Editing a nanobody against an Enterococcus rivorum Peptidase S74 domain-containing protein

The starting design is a 125-residue nanobody that sits against a Peptidase S74 domain-containing protein from Enterococcus rivorum, using all three binding loops (CDR1, CDR2 and CDR3) and some framework. Every complex described here is a computed model, and every outcome is a prediction drawn from such models rather than a measurement.

The target sequence, possibly one domain of the protein: MNIEYGIFDAKGFTKHPTIGFDKEYIALEDLLNVDHLSITLDDILRDIKLVEDKHSLIQKIGSERSLAEITENQVTIYDLFEDMVDEEDVYPLVILSLEQFKTIVLNWKQKREELIKLIDND

The starting binder, numbered sequentially rather than by an antibody scheme: QVQLVESGGGSVQAGGSLRLSCAASGQISAYLNRGWFRQAPGKEREGVAALSYSGRSTYYADSVKGRFTVSLDNAKNTVYLQMNSLKPEDTALYYCAAGLGLLWLLLLEAAYKYWGQGTQVTVSA

Modelled complex:
């Protein structure tokens, strides 16, 4: 898994942090570019904590197209459009350990905060 | 296969309004994100406005924020671009686009697979 942090910087558009992944992890990329979503990284971390603390067996959180199912044993991120689009356009299933997913989200949260400071100081 | 048909272009004086329509048809068209692009003579095509397939997320180029509004009529599978306070600089051929690209790419052409033929908007001083 290769992770790439960046800044969306196109003339005439508001800048924001971005996270990129290899093609097999596009559902995770769709989920974690939160500047375009109604959810936040803290919402995801809250759901992780509810599962870790055994307040919930499962938590579900997603973008418009990608849904993460968070359990103590694993996190599965899948395409809500699986039955609606051509096979070549379906997002591959992503399976991570809970600890892997938590680490990705925490590292991204920290990097996103650093990139916002760079954008604001530019 | 998806088909997009733009309509509503025309000529107006500066300060006027126009409403562009983009009707989509074909298999899977209800699941596609939509975008509006424009191309003035001698310039590269640029993103203007976009919305997610559900219409819940909308995006605008800085040059049109507060003047243009994109919306979705689910029943007609039609996206609209309401253009208010038009300026001569808004003169261009306007294209509707549809695709499965990621939401953070919706103002870029790379997010879109299907394109309309364009409708001309001309704004005179």
């Amino acid at each position: 898994m290769n992770i790439e942090y960046g800044i969306f910087d196109a003339k005439g558009f508001t800048k924001h942090p971005t996270i990129g992944f290899d093609k097999e992890y596009i559902a995770l990329e769709d989920l974690l570019n939160v500047d375009h979503l109604s959810i936040t990284l803290d919402d995801i971390l809250r759901d992780i904590k509810l599962v870790e603390d055994k307040h919930s067996l499962i938590q579900k959180i997603g973008s418009e197209r990608s849904l993460a199912e968070i359990t103590e044993n694993q996190v599965t991120i899948y395409d809500l459009f699986e039955d609606m689009v051509d096979e070549e356009d379906v997002y591959p299933l992503v399976i991570l350990s809970l600890e892997q997913f938590k680490t990705i989200v925490l590292n991204w949260k920290q990097k996103r905060e650093e990139l916002i400071k760079l954008i604001d100081n530019d | 296969q998806v088909q997009l048909v733009e309509s509503g272009g025309g000529s107006v004086q500066a300060g006027g309004s126009l409403r562009l329509s983009c009707a989509a048809s074909g298999q899977i068209s209800a699941y596609l994100n939509r975008g509006w692009f424009r191309q003035a003579p001698g310039k590269e095509r640029e993103g203007v406005a976009a919305l997610s397939y559900s219409g819940r997320s909308t995006y605008y180029a800085d040059s049109v924020k507060g003047r243009f509004t994109v919306s979705l009529d689910n029943a007609k599978n039609t996206v609209y671009l309401q253009m208010n306070s038009l300026k001569p600089e808004d003169t261009a051929l306007y294209y509707c686009a549809a695709g499965l690209g990621l939401l953070w790419l919706l103002l870029l052409e790379a997010a879109y697979k299907y394109w309309g033929q364009g409708t001309q908007v001309t704004v005179s001083a």

In CDR1, binder Tyr31 rests on target Phe81 and Met84. In CDR2, binder Ser52, Ser54 and Ser57 hydrogen-bond to target Glu64. CDR3 lays Leu102 against target Ile26, Glu29 and Asp30, while its Trp104, Leu107 and Leu108 cover a surface that includes target Phe8 and Phe13. Each candidate is compared with the baseline, the best design so far, and edited positions always belong to the binder.

The first candidate has isoleucine in place of Tyr31 and tyrosine in place of Trp104. Computed binding goes up, and it becomes the baseline. Ile31 keeps the contacts with target Phe81 and Met84. Tyr104 gives up target Phe8 but stays against Thr18, Asn33 and His36 and adds a hydrogen bond to Glu29, whose carboxylate suits a hydroxyl donor. Binder Leu102 also gains target Tyr91. The new bond may explain the gain, but the two edits cannot be separated.

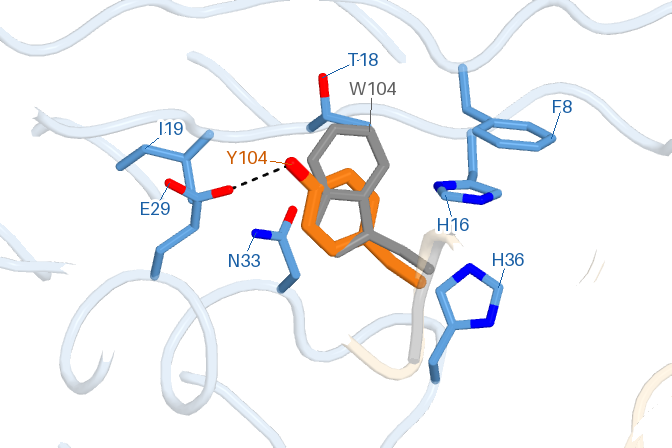
Tyrosine in place of Trp104 near target Phe8, Thr18, Glu29, Asn33 and His36, with the old side chain gray, the new one orange and target residues blue. Here and below, any dashes link polar atoms that lie close in one sampled model; the text counts only contacts that most of the models share.

Glutamine in place of Ser52, with threonine in place of Leu102, is predicted to bind far worse. The serine bonds to target Glu64, and the leucine spans target Ile26, Glu29, Asp30 and Tyr91. The edited binder cannot be placed reliably, so crowding by glutamine and lost coverage from the shorter threonine are only possibilities.

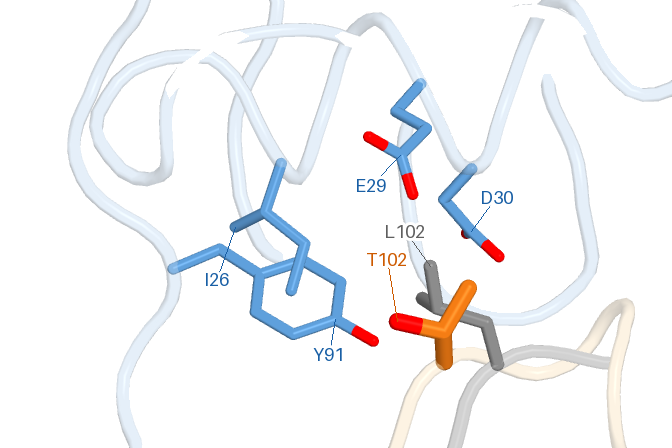
Threonine in place of Leu102, with target Ile26, Glu29, Asp30 and Tyr91.

Threonine in place of Ser57 is predicted to be neutral. Both residues carry a hydroxyl, and the hydrogen bond to target Glu64 survives. Thr57 also touches target His36, and binder Leu103 meets target Glu64, without evident benefit. The baseline keeps serine.

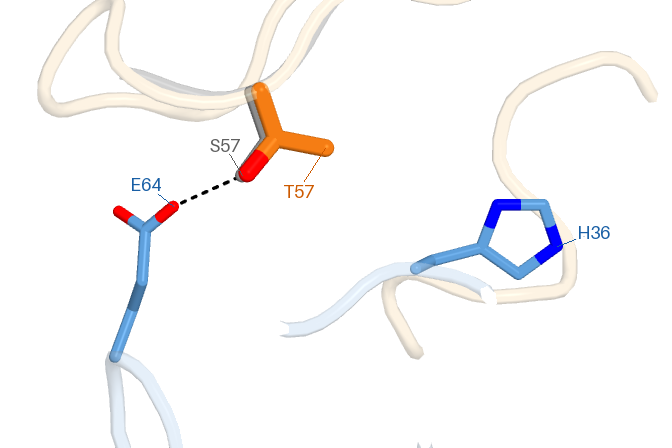
Threonine in place of Ser57, with target His36 and Glu64.

With aspartate in place of Leu108, computed binding goes down sharply. Leucine lies against target Phe8, whereas aspartate finds no lasting partner, probably because an aromatic face offers a carboxylate little in return for shedding water. New contacts from binder Leu103 and Leu105, to target Glu64 and Phe8 respectively, do not compensate.

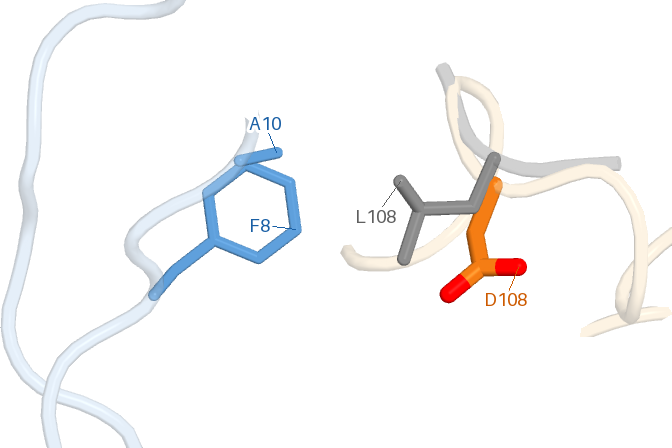
Aspartate in place of Leu108, with target Phe8 and Ala10.

Lysine in place of Leu107 and phenylalanine in place of Leu108 are together expected to hurt badly. The leucines cover target Phe13 and Phe8, and no dependable arrangement emerges for their replacements. A charge beside these rings could be responsible, as could the bulk of the added ring.

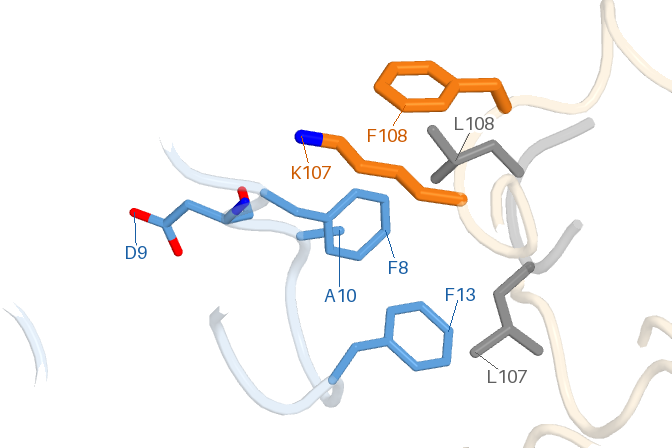
Lysine in place of Leu107 and phenylalanine in place of Leu108, laid onto the baseline pose near target Phe8, Ala10 and Phe13.

A candidate with leucine in place of Ser52 and aspartate in place of Ser54 is predicted to bind much worse. Both serines hydrogen-bond to target Glu64. Leucine has no side-chain donor, and aspartate would bring negative charge toward the glutamate. This reasoning rests on the old contacts, since the new complex is too uncertain to read.

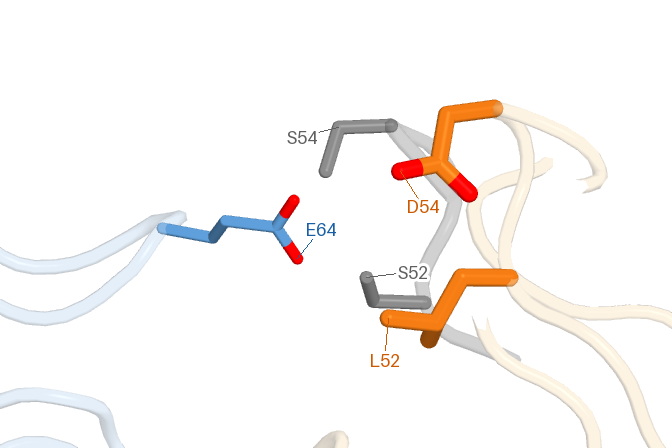
Leucine in place of Ser52 and aspartate in place of Ser54, with target Glu64.

Methionine in place of Leu108 lowers computed binding. Both side chains touch target Phe8, so the contacts do not explain the drop. The longer, more flexible methionine may cost more to hold in position.

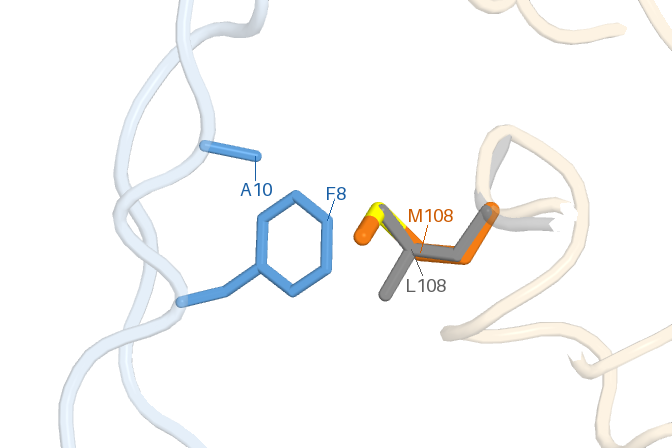
Methionine in place of Leu108, with target Phe8 and Ala10.

Proline in place of Leu107 is predicted to be beneficial and joins the baseline. Where leucine reaches target Phe13, proline meets both Phe8 and Phe13. Binder Leu108 gains target Ala10, although binder Arg56 loses a salt bridge with target Glu64. A compact nonpolar side chain seems to fit these two rings better.

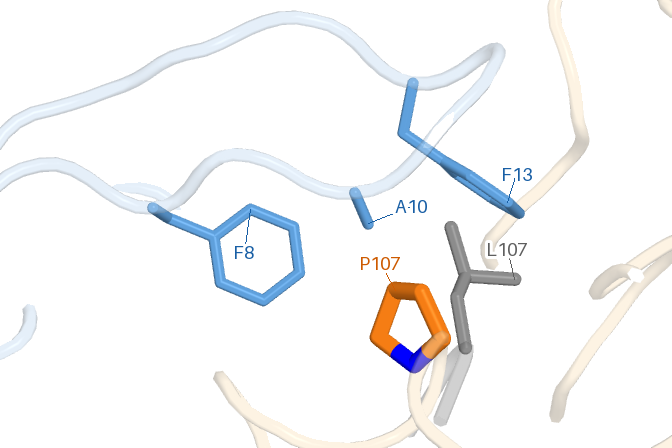
Proline in place of Leu107, with target Phe8, Ala10 and Phe13.

Tyrosine in place of Leu32, paired with lysine in place of Leu103, is predicted to be strongly deleterious. Leu32 sits against target Phe81 and Val85, while the tyrosine holds no consistent contact. Lys103 turns a packing contact with target Glu64 into a salt bridge and also reaches target His36 and Leu37. The lost nonpolar packing may outweigh these gains, or burying the lysine may itself be costly.

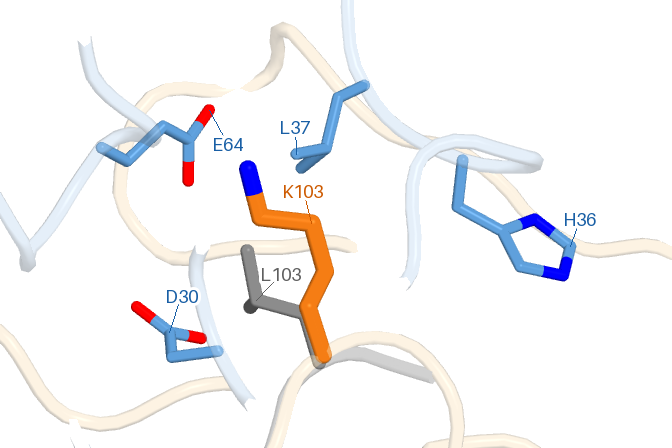
Lysine in place of Leu103, with target His36, Leu37 and Glu64.

Tyrosine in place of Leu32 returns, now with lysine in place of Pro107, and computed binding falls steeply. The edits replace nonpolar residues at two patches, target Phe81 and Val85 and target Phe8 and Phe13. The modelled placement is unreliable, and neither edit can be blamed alone.

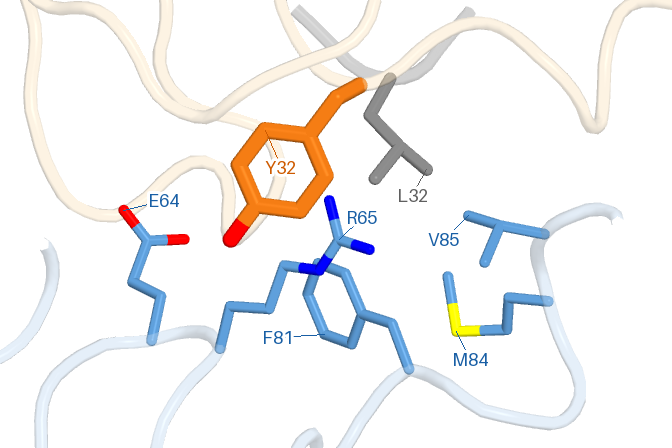
Tyrosine in place of Leu32, laid onto the baseline pose near target Arg65, Phe81 and Val85.

Threonine in place of Tyr59 and arginine in place of Tyr104 are expected to hurt. Position 59 trades target His36 for Phe13. Arg104 replaces the hydrogen bond to target Glu29 with a salt bridge, and touches target His36 while leaving Thr18. Binder Leu102 and Leu108 also lose target Tyr91 and Ala10, respectively. The charge pair apparently does not repay the disturbed packing.

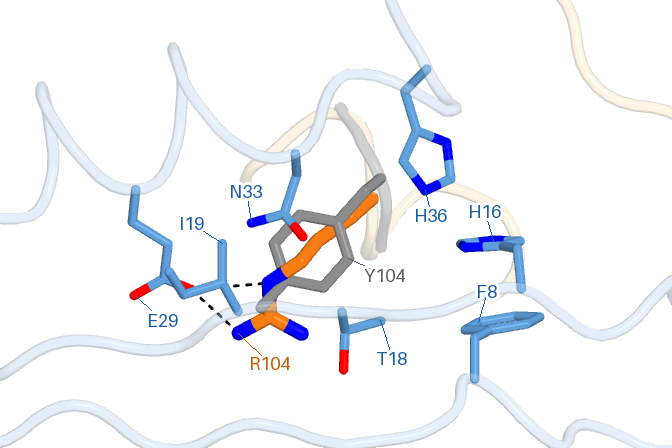
Arginine in place of Tyr104, with target Thr18, Glu29, Asn33 and His36.

With arginine in place of Ser52 and tryptophan in place of Tyr104, the binder is predicted to bind far worse. Arg52 forms salt bridges with target Asp30 and Glu64, where serine offers a hydrogen bond to the latter. Trp104 covers target His16, Thr18, Glu29 and Asn33 but lacks tyrosine's hydrogen bond, and the contacts with target Tyr91 and Ala10 again disappear. Either larger side chain might shift the fit.

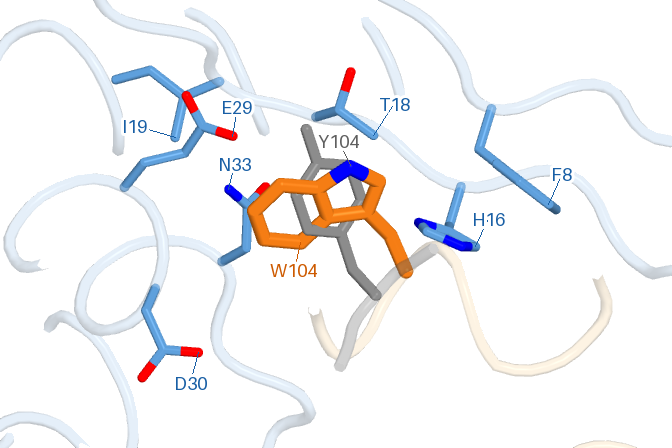
Tryptophan in place of Tyr104, with target His16, Thr18, Glu29 and Asn33.

Glutamine in place of Pro107 sends computed binding far down. Proline rests on target Phe8 and Phe13, while the glutamine version yields no trustworthy complex. As a lone edit, it suggests that a long polar side chain suits this aromatic patch poorly.

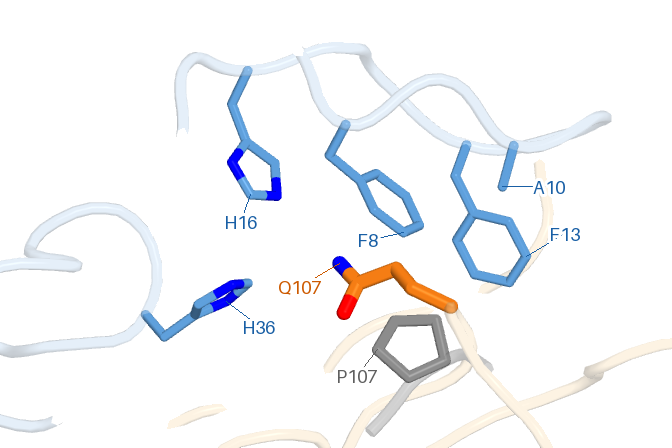
Glutamine in place of Pro107, with target Phe8, Ala10 and Phe13.

Valine in place of Pro107 leaves computed binding about level, so proline stays. Valine touches the same target rings, Phe8 and Phe13, though binder Leu108 loses target Ala10. Proline's advantage over leucine therefore probably owes more to compact nonpolar shape than to its unusual backbone.

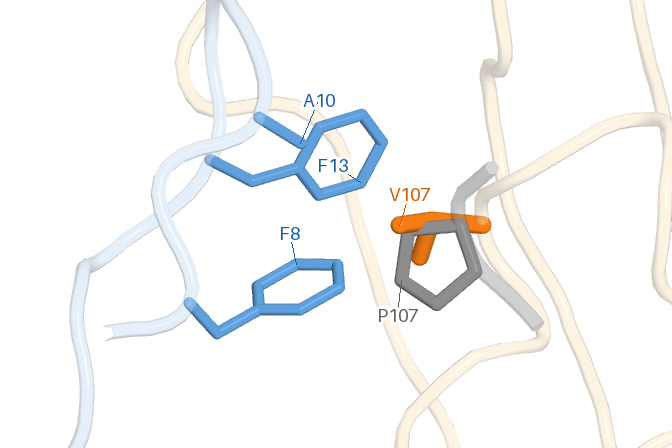
Valine in place of Pro107, with target Phe8, Ala10 and Phe13.

Asparagine in place of Tyr53 is expected to hurt greatly. The tyrosine leans on target Met84, whereas asparagine makes no persistent contact. Binder Leu32 gains target Arg65, and binder Leu108 loses target Ala10. Aromatic rings pack well against methionine, and a short amide likely lacks the necessary reach and nonpolar surface.

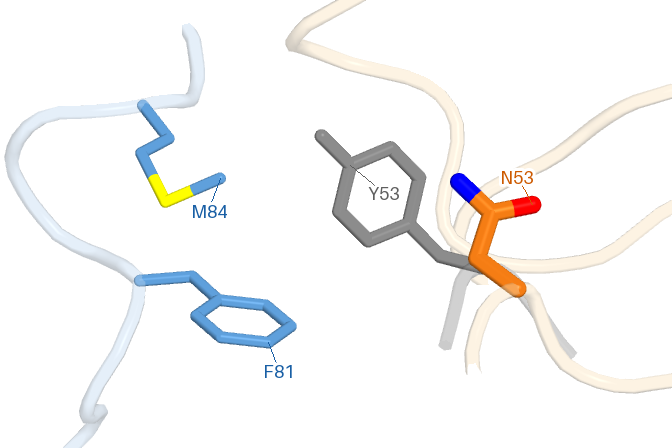
Asparagine in place of Tyr53, with target Phe81 and Met84.

Proline in place of Leu103 and alanine in place of Leu108 are together expected to help, and both enter the baseline. Position 103 leaves target Glu64 and only grazes target Asp30. Ala108 keeps target Phe8 but not Ala10, and binder Tyr59 gains target Phe13. These contacts do not clearly explain the gain. Proline may steady the loop, or alanine may let it settle closer, but neither edit is tested alone.

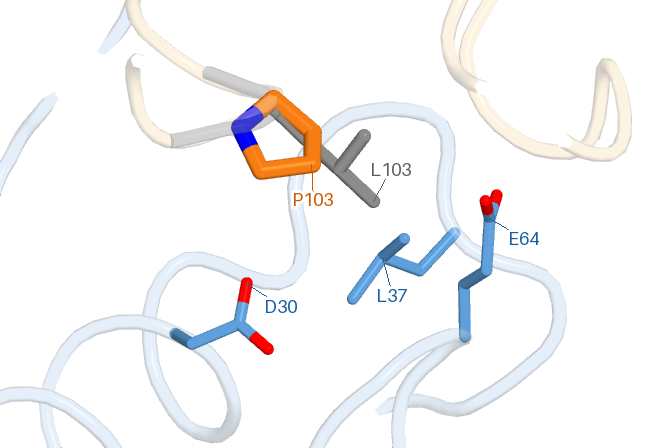
Proline in place of Leu103, with target Asp30, Leu37 and Glu64.

That candidate is the best overall. It carries Ile31, Pro103, Tyr104, Pro107 and Ala108, has a confidently modelled interface, and is predicted to bind far better than the starting design.

Its sequence: QVQLVESGGGSVQAGGSLRLSCAASGQISAILNRGWFRQAPGKEREGVAALSYSGRSTYYADSVKGRFTVSLDNAKNTVYLQMNSLKPEDTALYYCAAGLGLPYLLPAEAAYKYWGQGTQVTVSA

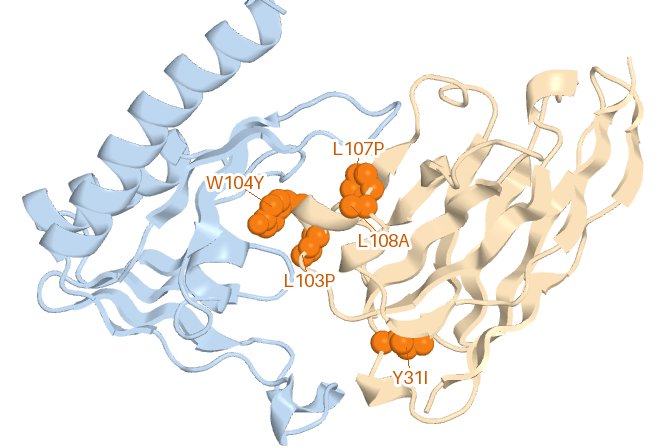
The whole final complex, with the target pale blue, the binder pale orange and the side chains that differ from the start as orange spheres.

Against target Phe8 and Phe13, the predictions favor compact nonpolar residues. Binder position 107 takes proline or valine, but not glutamine. At 108, leucine is preferred to methionine and especially to aspartate, and alanine does well alongside Pro103. Nearby, the favored design has Tyr104 donating a hydrogen bond to target Glu29 and Leu102 lying along the same target helix, though both positions are tested only in paired edits.

On the target's Phe81, Met84 and Val85 patch, the predictions favor keeping the ring of binder Tyr53 and, less certainly, the aliphatic Leu32. Around target Glu64 they favor small hydroxyl donors: serine at binder positions 52 and 54, again on paired evidence, and serine or threonine at 57. Although the site is rich in acidic residues, added charge looks best avoided. Every candidate that introduces a charged side chain is predicted to bind worse, even when a salt bridge forms.